# Point mutations in a minibinder against an SCP2 domain-containing protein

The target is an SCP2 domain-containing protein from Gammaproteobacteria.

Target sequence: MKMTLLLIALGLKLQANALLDQSFRKKIRHINRIVVIKTADGKHSYSYLFRNNMIFCHPGSNKHATVELIWADPEKALQVMLSNEQLDTFSAMGKGELVIKGNFQDALWFTDIAT

Starting binder sequence: DKELEKLIKKFKKKPERHVKKESKGDDELKDMLELQANSVMDSVYLMIAEIEKYDPEEREKLAEELKEFIRSLMSIN

Predicted starting complex, target first:
Amino acid sequence: MKMTLLLIALGLKLQANALLDQSFRKKIRHINRIVVIKTADGKHSYSYLFRNNMIFCHPGSNKHATVELIWADPEKALQVMLSNEQLDTFSAMGKGELVIKGNFQDALWFTDIAT
Amino acid sequence: DKELEKLIKKFKKKPERHVKKESKGDDELKDMLELQANSVMDSVYLMIAEIEKYDPEEREKLAEELKEFIRSLMSIN
Repeated sequence: MKMTLLLIALGLKLQANALLDQSFRKKIRHINRIVVIKTADGKHSYSYLFRNNMIFCHPGSNKHATVELIWADPEKALQVMLSNEQLDTFSAMGKGELVIKGNFQDALWFTDIAT
Repeated sequence: DKELEKLIKKFKKKPERHVKKESKGDDELKDMLELQANSVMDSVYLMIAEIEKYDPEEREKLAEELKEFIRSLMSIN
């Protein structure tokens, strides 16, 4: 249940950074990407749309996503994302707890700017 | 319920600050900032709606956890 709330909060943090942090805006300045975070059980999904220094978000998946970050277990996803440690995310990728479908470079970029 | 309102006020406060910075005079820029602000407000409404799905006791606990999460995110920046 808390997974959906976390996904929304992440979107707000990213949007706030886009509005308030010039260093963050440099990281997204020329980015046109759509990232979906979801769980493998299909119960949680959220889309993050990056366009021209703006970030838009909506619940659910997006068929135009350049990359999907798929968590095998919502409880593990919460644990890793709340740790706010990029190394924990990379470890989850290596263990198969987080599966990347689509452009892997977009996934790495997203984890860098989201941390 | 009061803690939920504090959290909502914190989120609403952020979108309004940026609009003034880019007032140097392009109507297209004003339109884009307005679109961004509307998207932020939509996200705030989604968060409120999601929090309201929880029992009052859980809402207080979730508000505390969310405050800590946001504080953690802001300290990294």

All structures and binding effects described here come from computation rather than measurement.

## Round 1: K21→R

The predicted effect of K21→R on target engagement is negligible, and the starting design remains the incumbent. Neither positively charged side chain makes a persistent target contact from this helix 1 position. Binder E50 loses its contact with target I8 at no evident cost.

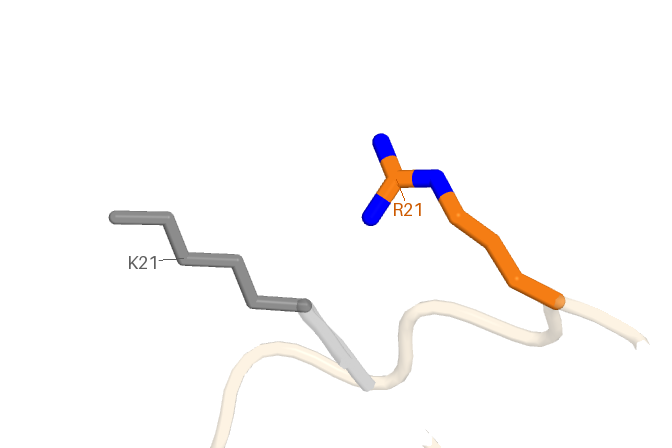
Binder mutation K21→R, with the old side chain in gray overlaid on the new in orange; target residues, blue in close-ups, are too distant to appear. Throughout, dashed lines are the polar contacts of just the one model drawn; the text counts only contacts that most of the models share.

## Round 2: L62→R

Should the binder carry L62→R, its affinity is predicted to fall. In the incumbent, L62 on helix 3 rests against target L5, whereas the variant cannot be placed reliably on the target. A charged group probably suits this hydrophobic contact poorly, and leucine is retained.

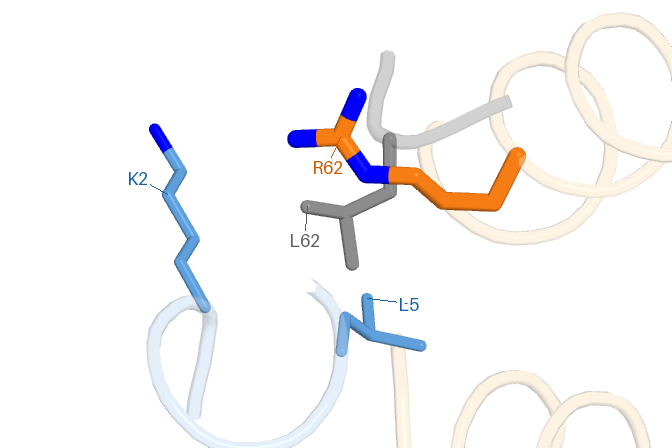
Binder mutation L62→R, with target K2 and L5.

## Round 3: L66→R

Against the incumbent, L66→R wins on predicted binding by a wide margin and is carried forward. Neither residue at this helix 3 position holds a lasting contact with the target. Elsewhere, binder helix 1 joins the interface: P15 meets target L19, H18 meets target L20, and E22 forms a salt bridge with target R25. Binder L35 loses target F56. The benefit may come from a shift in how the helices sit, but the contacts do not show how arginine would cause it.

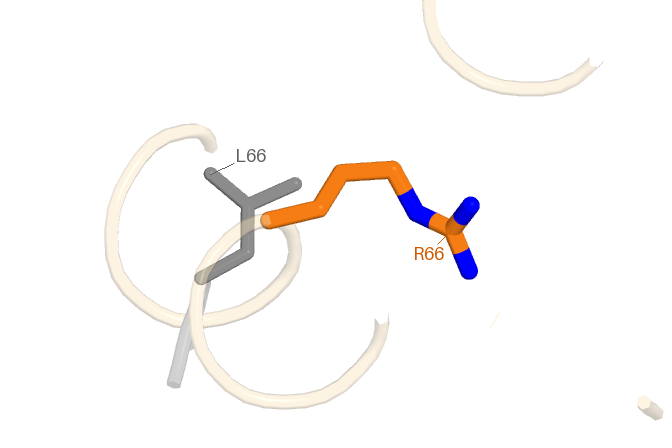
Binder mutation L66→R, with the old binder overlaid on the new pose and no target residue in range.

## Round 4: L46→A

The mutation modeled here is L46→A, and it appears to impair binding severely. Binder L46 on helix 2 lies against target I8, Y46 and P59, and the alanine variant has no dependable bound arrangement. A methyl group is probably too small to fill this hydrophobic patch. The incumbent stands.

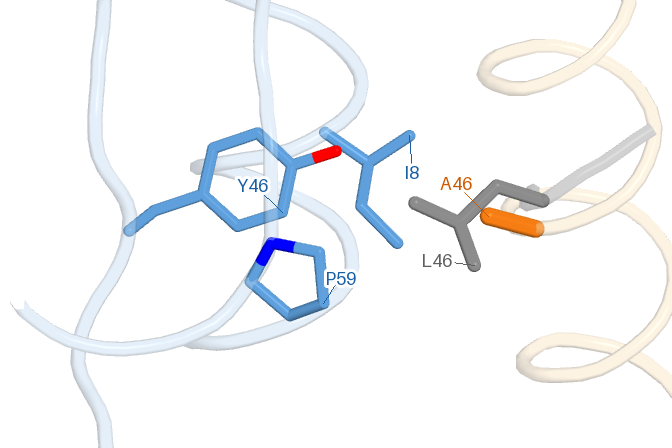
Binder mutation L46→A, with target I8, Y46 and P59.

## Round 5: I51→F

Predicted affinity for the I51→F variant goes down, so isoleucine stays. On helix 2, I51 sits against target L5, which phenylalanine only grazes. Binder M47 trades target A9 for L12, while binder L62 and L73 lose target L5 and K13, respectively. The rigid ring may fit poorly and unsettle the neighboring packing.

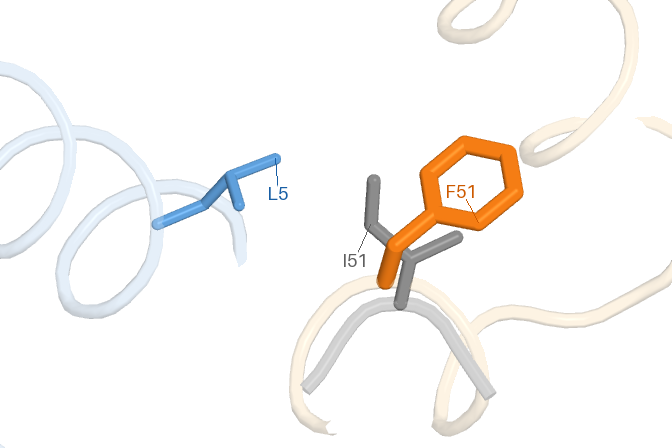
Binder mutation I51→F, with target L5.

## Round 6: S43→T

With S43→T, computed target engagement is comparable to that of the incumbent, which is kept. Both residues at this helix 2 position touch target L12 and hydrogen-bond to target Q15, consistent with their shared hydroxyl group. A new contact between binder I76 and target D21 brings no clear advantage.

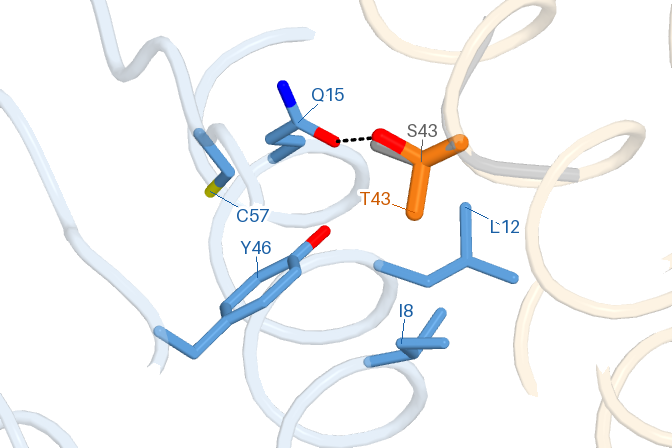
Binder mutation S43→T, with target I8, L12, Q15, Y46 and C57.

## Round 7: L35→W

Should the binder carry L35→W, its affinity is expected to hold steady. Leucine on helix 2 contacts target M54, and tryptophan reaches target F56 as well. The site seems to have room for a large aromatic ring without rewarding it, and the mutation is not adopted.

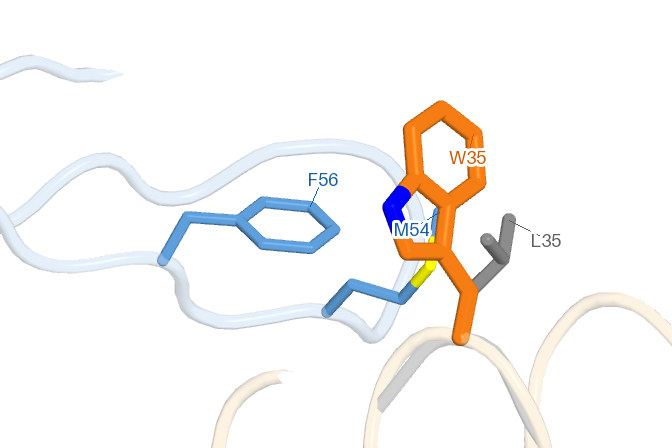
Binder mutation L35→W, with target M54 and F56.

## Round 8: M32→L

Against the incumbent, M32→L loses heavily on predicted binding and is discarded. Methionine on helix 2 lies along target N53 and M54, of which leucine keeps only M54. Helix 1 also loosens: binder H18 loses both target L20 and its hydrogen bond to the target L19 backbone, and binder E22 loses its salt bridge with target R25. Methionine's longer, unbranched chain may support a seating that leucine cannot reproduce.

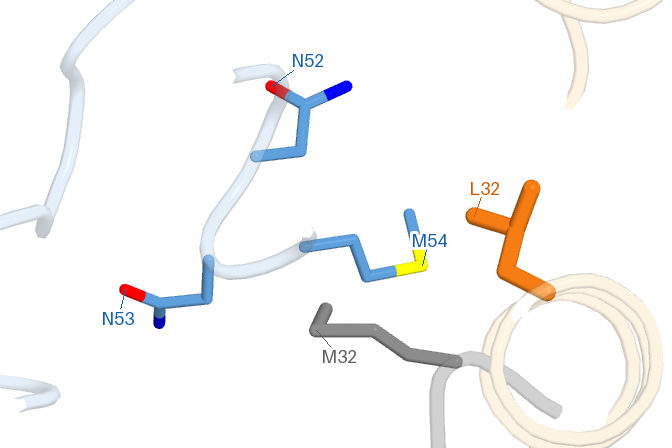
Binder mutation M32→L, with target N52, N53 and M54.

## Round 9: E65→D

Modeled in this case is E65→D, which appears to leave binding unaffected. The mutation shortens an acidic side chain on helix 3, and neither version engages the target consistently. Binder M47 gains a contact with target L12, but the incumbent is unchanged.

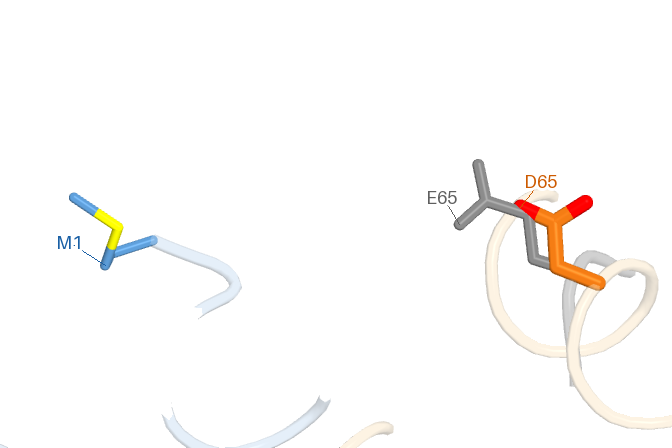
Binder mutation E65→D, with target M1.

## Round 10: Y54→L

Predicted affinity for the Y54→L variant drops sharply, and tyrosine is retained. Y54, in a binder loop, rests on target L5, while the variant's position on the target is uncertain. Hydrophobicity alone seems insufficient here, though the comparison cannot separate the roles of tyrosine's ring, reach and hydroxyl group.

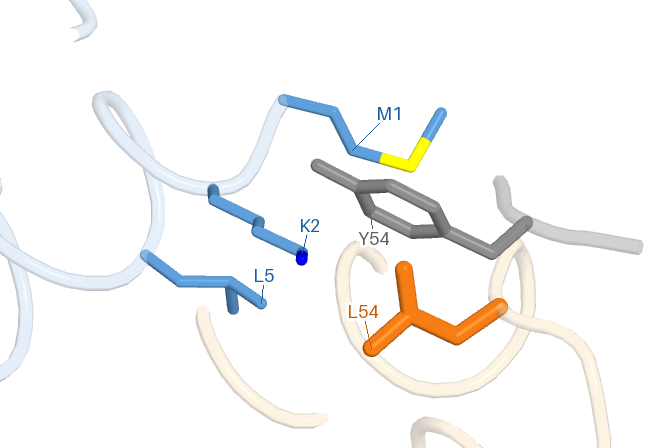
Binder mutation Y54→L, with target M1, K2 and L5.

## Round 11: S39→A

The computed effect of S39→A on target engagement is neutral, so serine stays. Alanine preserves the contact between helix 2 and target F56 but gives up the hydrogen bond to target Q15. That bond appears dispensable, perhaps because binder S43 also bonds to the same glutamine.

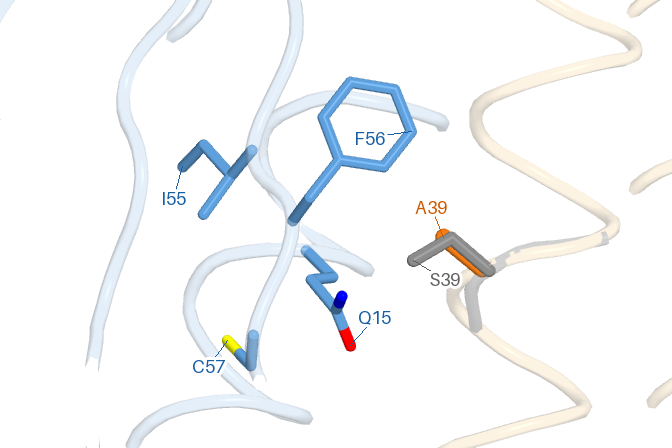
Binder mutation S39→A, with target Q15, I55, F56 and C57.

## Round 12: M47→F

Should the binder carry M47→F, its affinity is expected to fall. Methionine on helix 2 contacts target I8 and A9. Phenylalanine keeps these and adds target L5 and L12, while binder L73 loses target A16. The wider reach does not explain the decline, although the bulky ring may hold helix 3 away from the target. Methionine is kept.

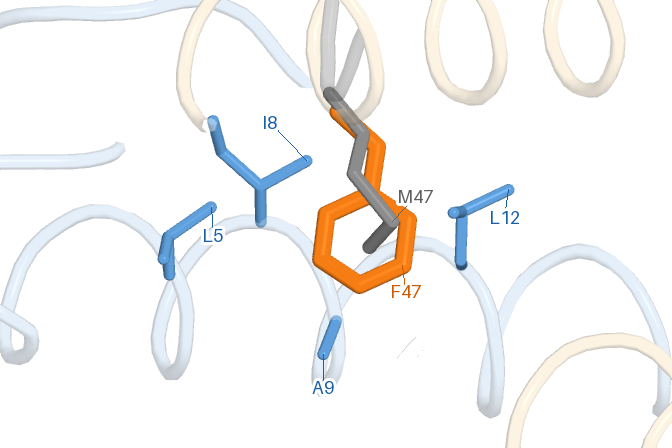
Binder mutation M47→F, with target L5, I8, A9 and L12.

## Round 13: E22→H

Against the incumbent, E22→H likely ties on predicted binding and is not adopted. Glutamate on helix 1 forms a hydrogen bond with target Q22 and a salt bridge with target R25, and histidine sustains neither. These polar pairings may add little net stability because water competes for the same groups.

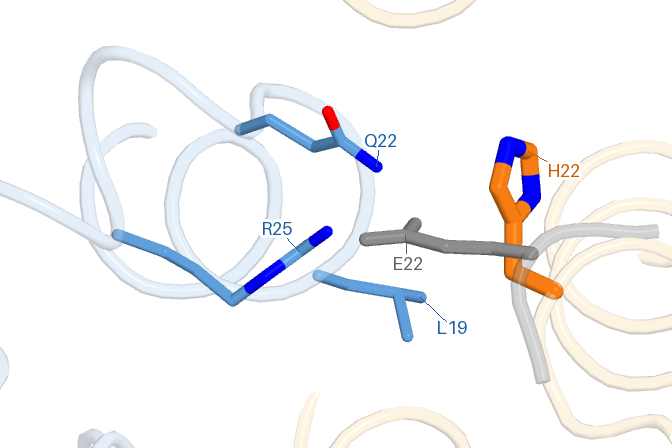
Binder mutation E22→H, with target L19, Q22 and R25.

## Round 14: P15→L

The mutation modeled here is P15→L, and it appears to enhance binding. Proline on helix 1 touches only target L19, whereas leucine covers target L19 and L20. Binder H18 gains packing against target L19 and binder I76 gains target D21, while binder A37 loses target L19. Better burial of the adjacent target leucines is a plausible cause, and removing proline may also favor the helical backbone. The variant, which also carries L66→R, becomes the incumbent.

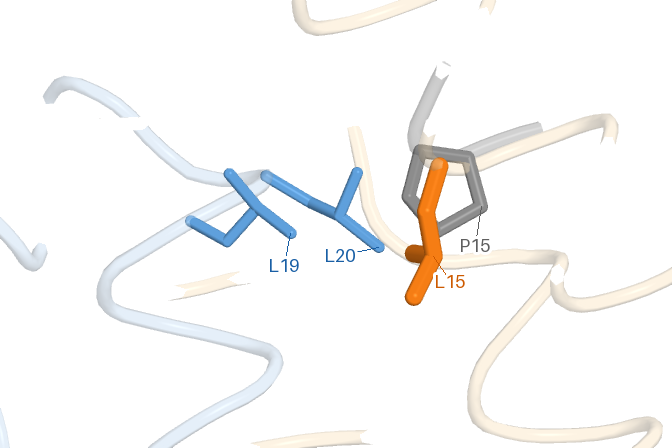
Binder mutation P15→L, with target L19 and L20.

## Round 15: E58→N

Predicted affinity for the E58→N variant goes down steeply. Glutamate on helix 3 forms a salt bridge with target K2, while neutral asparagine finds no stable target partner. Binder L15, V44 and I51 lose target L20, L12 and L5, respectively, as binder L33, Q36 and A37 gain target R25, A18 and L19. This redistribution suggests that the charge pair anchors one end of the interface. Glutamate is retained.

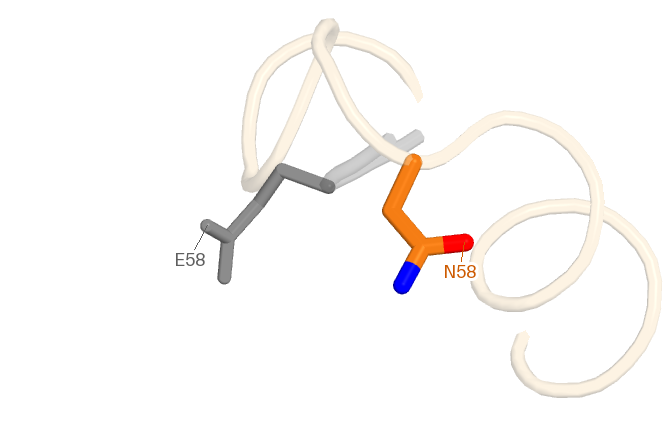
Binder mutation E58→N, with the old binder superimposed on the new pose and no target residue near enough to show.

## Round 16: I76→S

With I76→S, modeled target engagement is comparable to that of the incumbent, which stands. Isoleucine in the binder's C-terminal loop contacts target A16, N17, L20 and D21, none of which serine holds. The contacts do not explain the tie, though a flexible chain end may contribute little.

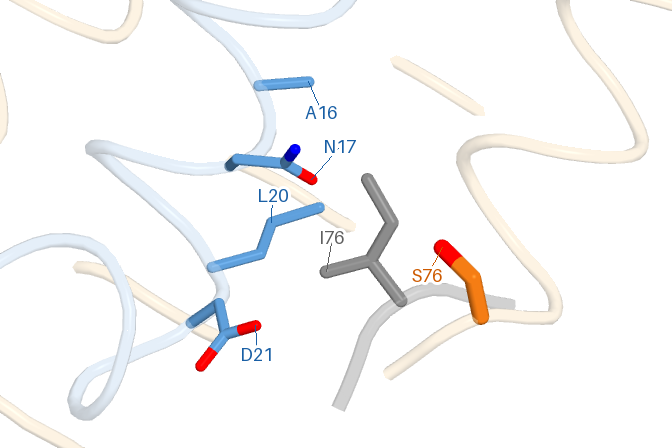
Binder mutation I76→S, with target A16, N17, L20 and D21.

## Round 17: V44→K

Should the binder carry V44→K, its affinity is predicted to decline. Both residues contact target L12 from helix 2, so no lost contact accounts for the result. Placing a charge beside a hydrophobic surface may carry a desolvation cost. Valine stays.

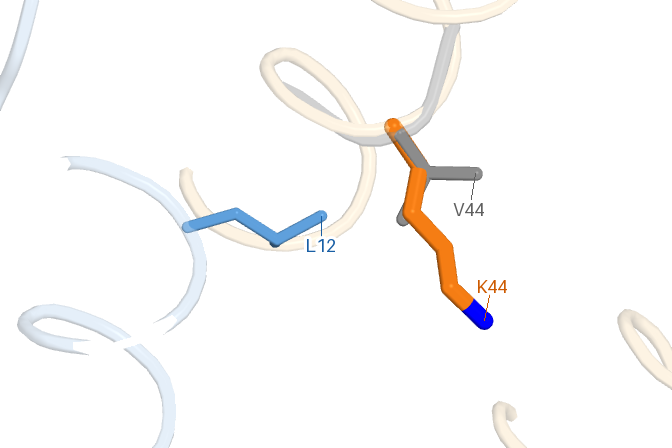
Binder mutation V44→K, with target L12.

## Round 18: L35→M

Against the incumbent, L35→M is predicted to tie on binding and is not kept. Leucine on helix 2 now only brushes target M54 and F56, and methionine settles against both. As with tryptophan, fuller contact at this position brings no apparent benefit.

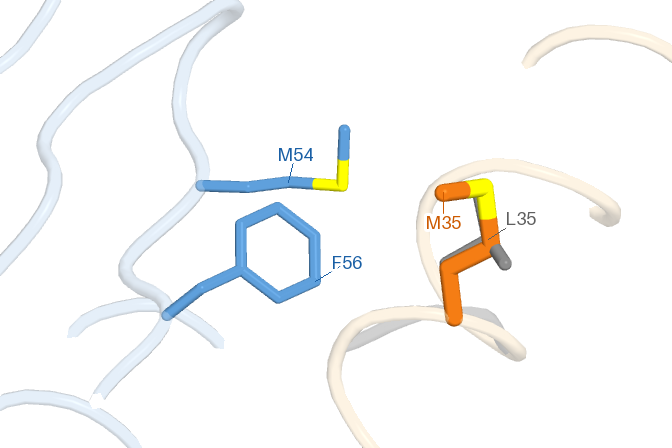
Binder mutation L35→M, with target M54 and F56.

## Round 19: Q36→F

Modeled in this case is Q36→F, which appears to leave binding about the same. Glutamine on helix 2 contacts target L19 and M54 and hydrogen-bonds to the target I55 backbone. Phenylalanine loses that bond but extends the packing to target Q15, A18, I55 and F56. Binder K14 gains target L20, while binder L33 loses target L19 and binder M47 loses target I8 and A9. The gains and losses may cancel, and the incumbent stands.

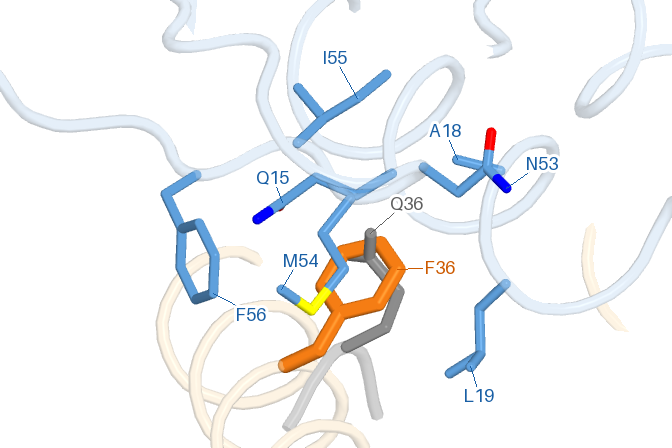
Binder mutation Q36→F, with target Q15, A18, L19, N53, M54, I55 and F56.

## Final design and target preferences

The best design carries P15→L and L66→R. Its predicted binding is far better than that of the starting design, and its interface is modeled with confidence.

Final binder sequence: DKELEKLIKKFKKKLERHVKKESKGDDELKDMLELQANSVMDSVYLMIAEIEKYDPEEREKLAEERKEFIRSLMSIN

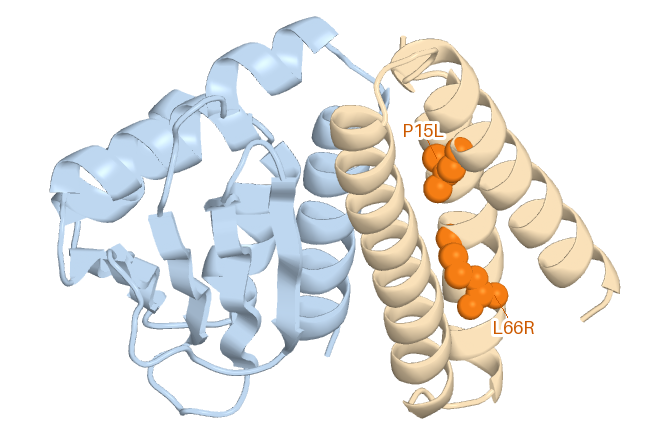
The final complex, with the target in pale blue, the binder in pale orange and the mutated side chains L15 and R66 as orange spheres.

The predictions favor a closely fitted hydrophobic face against the target helix bearing L5, I8, A9 and L12. Binder V44, L46, M47, I51 and L62 supply it, together with the untested F69 and L73, and L46 also reaches target Y46 and P59. Near the target's N-terminus, they favor tyrosine at binder position 54, which in the final model hydrogen-bonds to the backbone of target M1 and K2, and an acidic residue at 58 facing target K2. At the other end, they favor methionine at binder position 32 against target M54 and leucine at 15 over target L19 and L20. Arginine at binder position 66 gives the largest predicted gain, apparently indirectly.

Binder positions 21, 22, 35, 36, 39, 43, 65 and 76 tolerate the individual mutations tried, so neither added packing nor a lost polar bond reliably forecasts the outcome. The predictions disfavor positive charge at binder positions 44 and 62, phenylalanine at 47 and 51, truncation at 46, leucine at 32 and 54, and neutral asparagine in place of the acid at 58.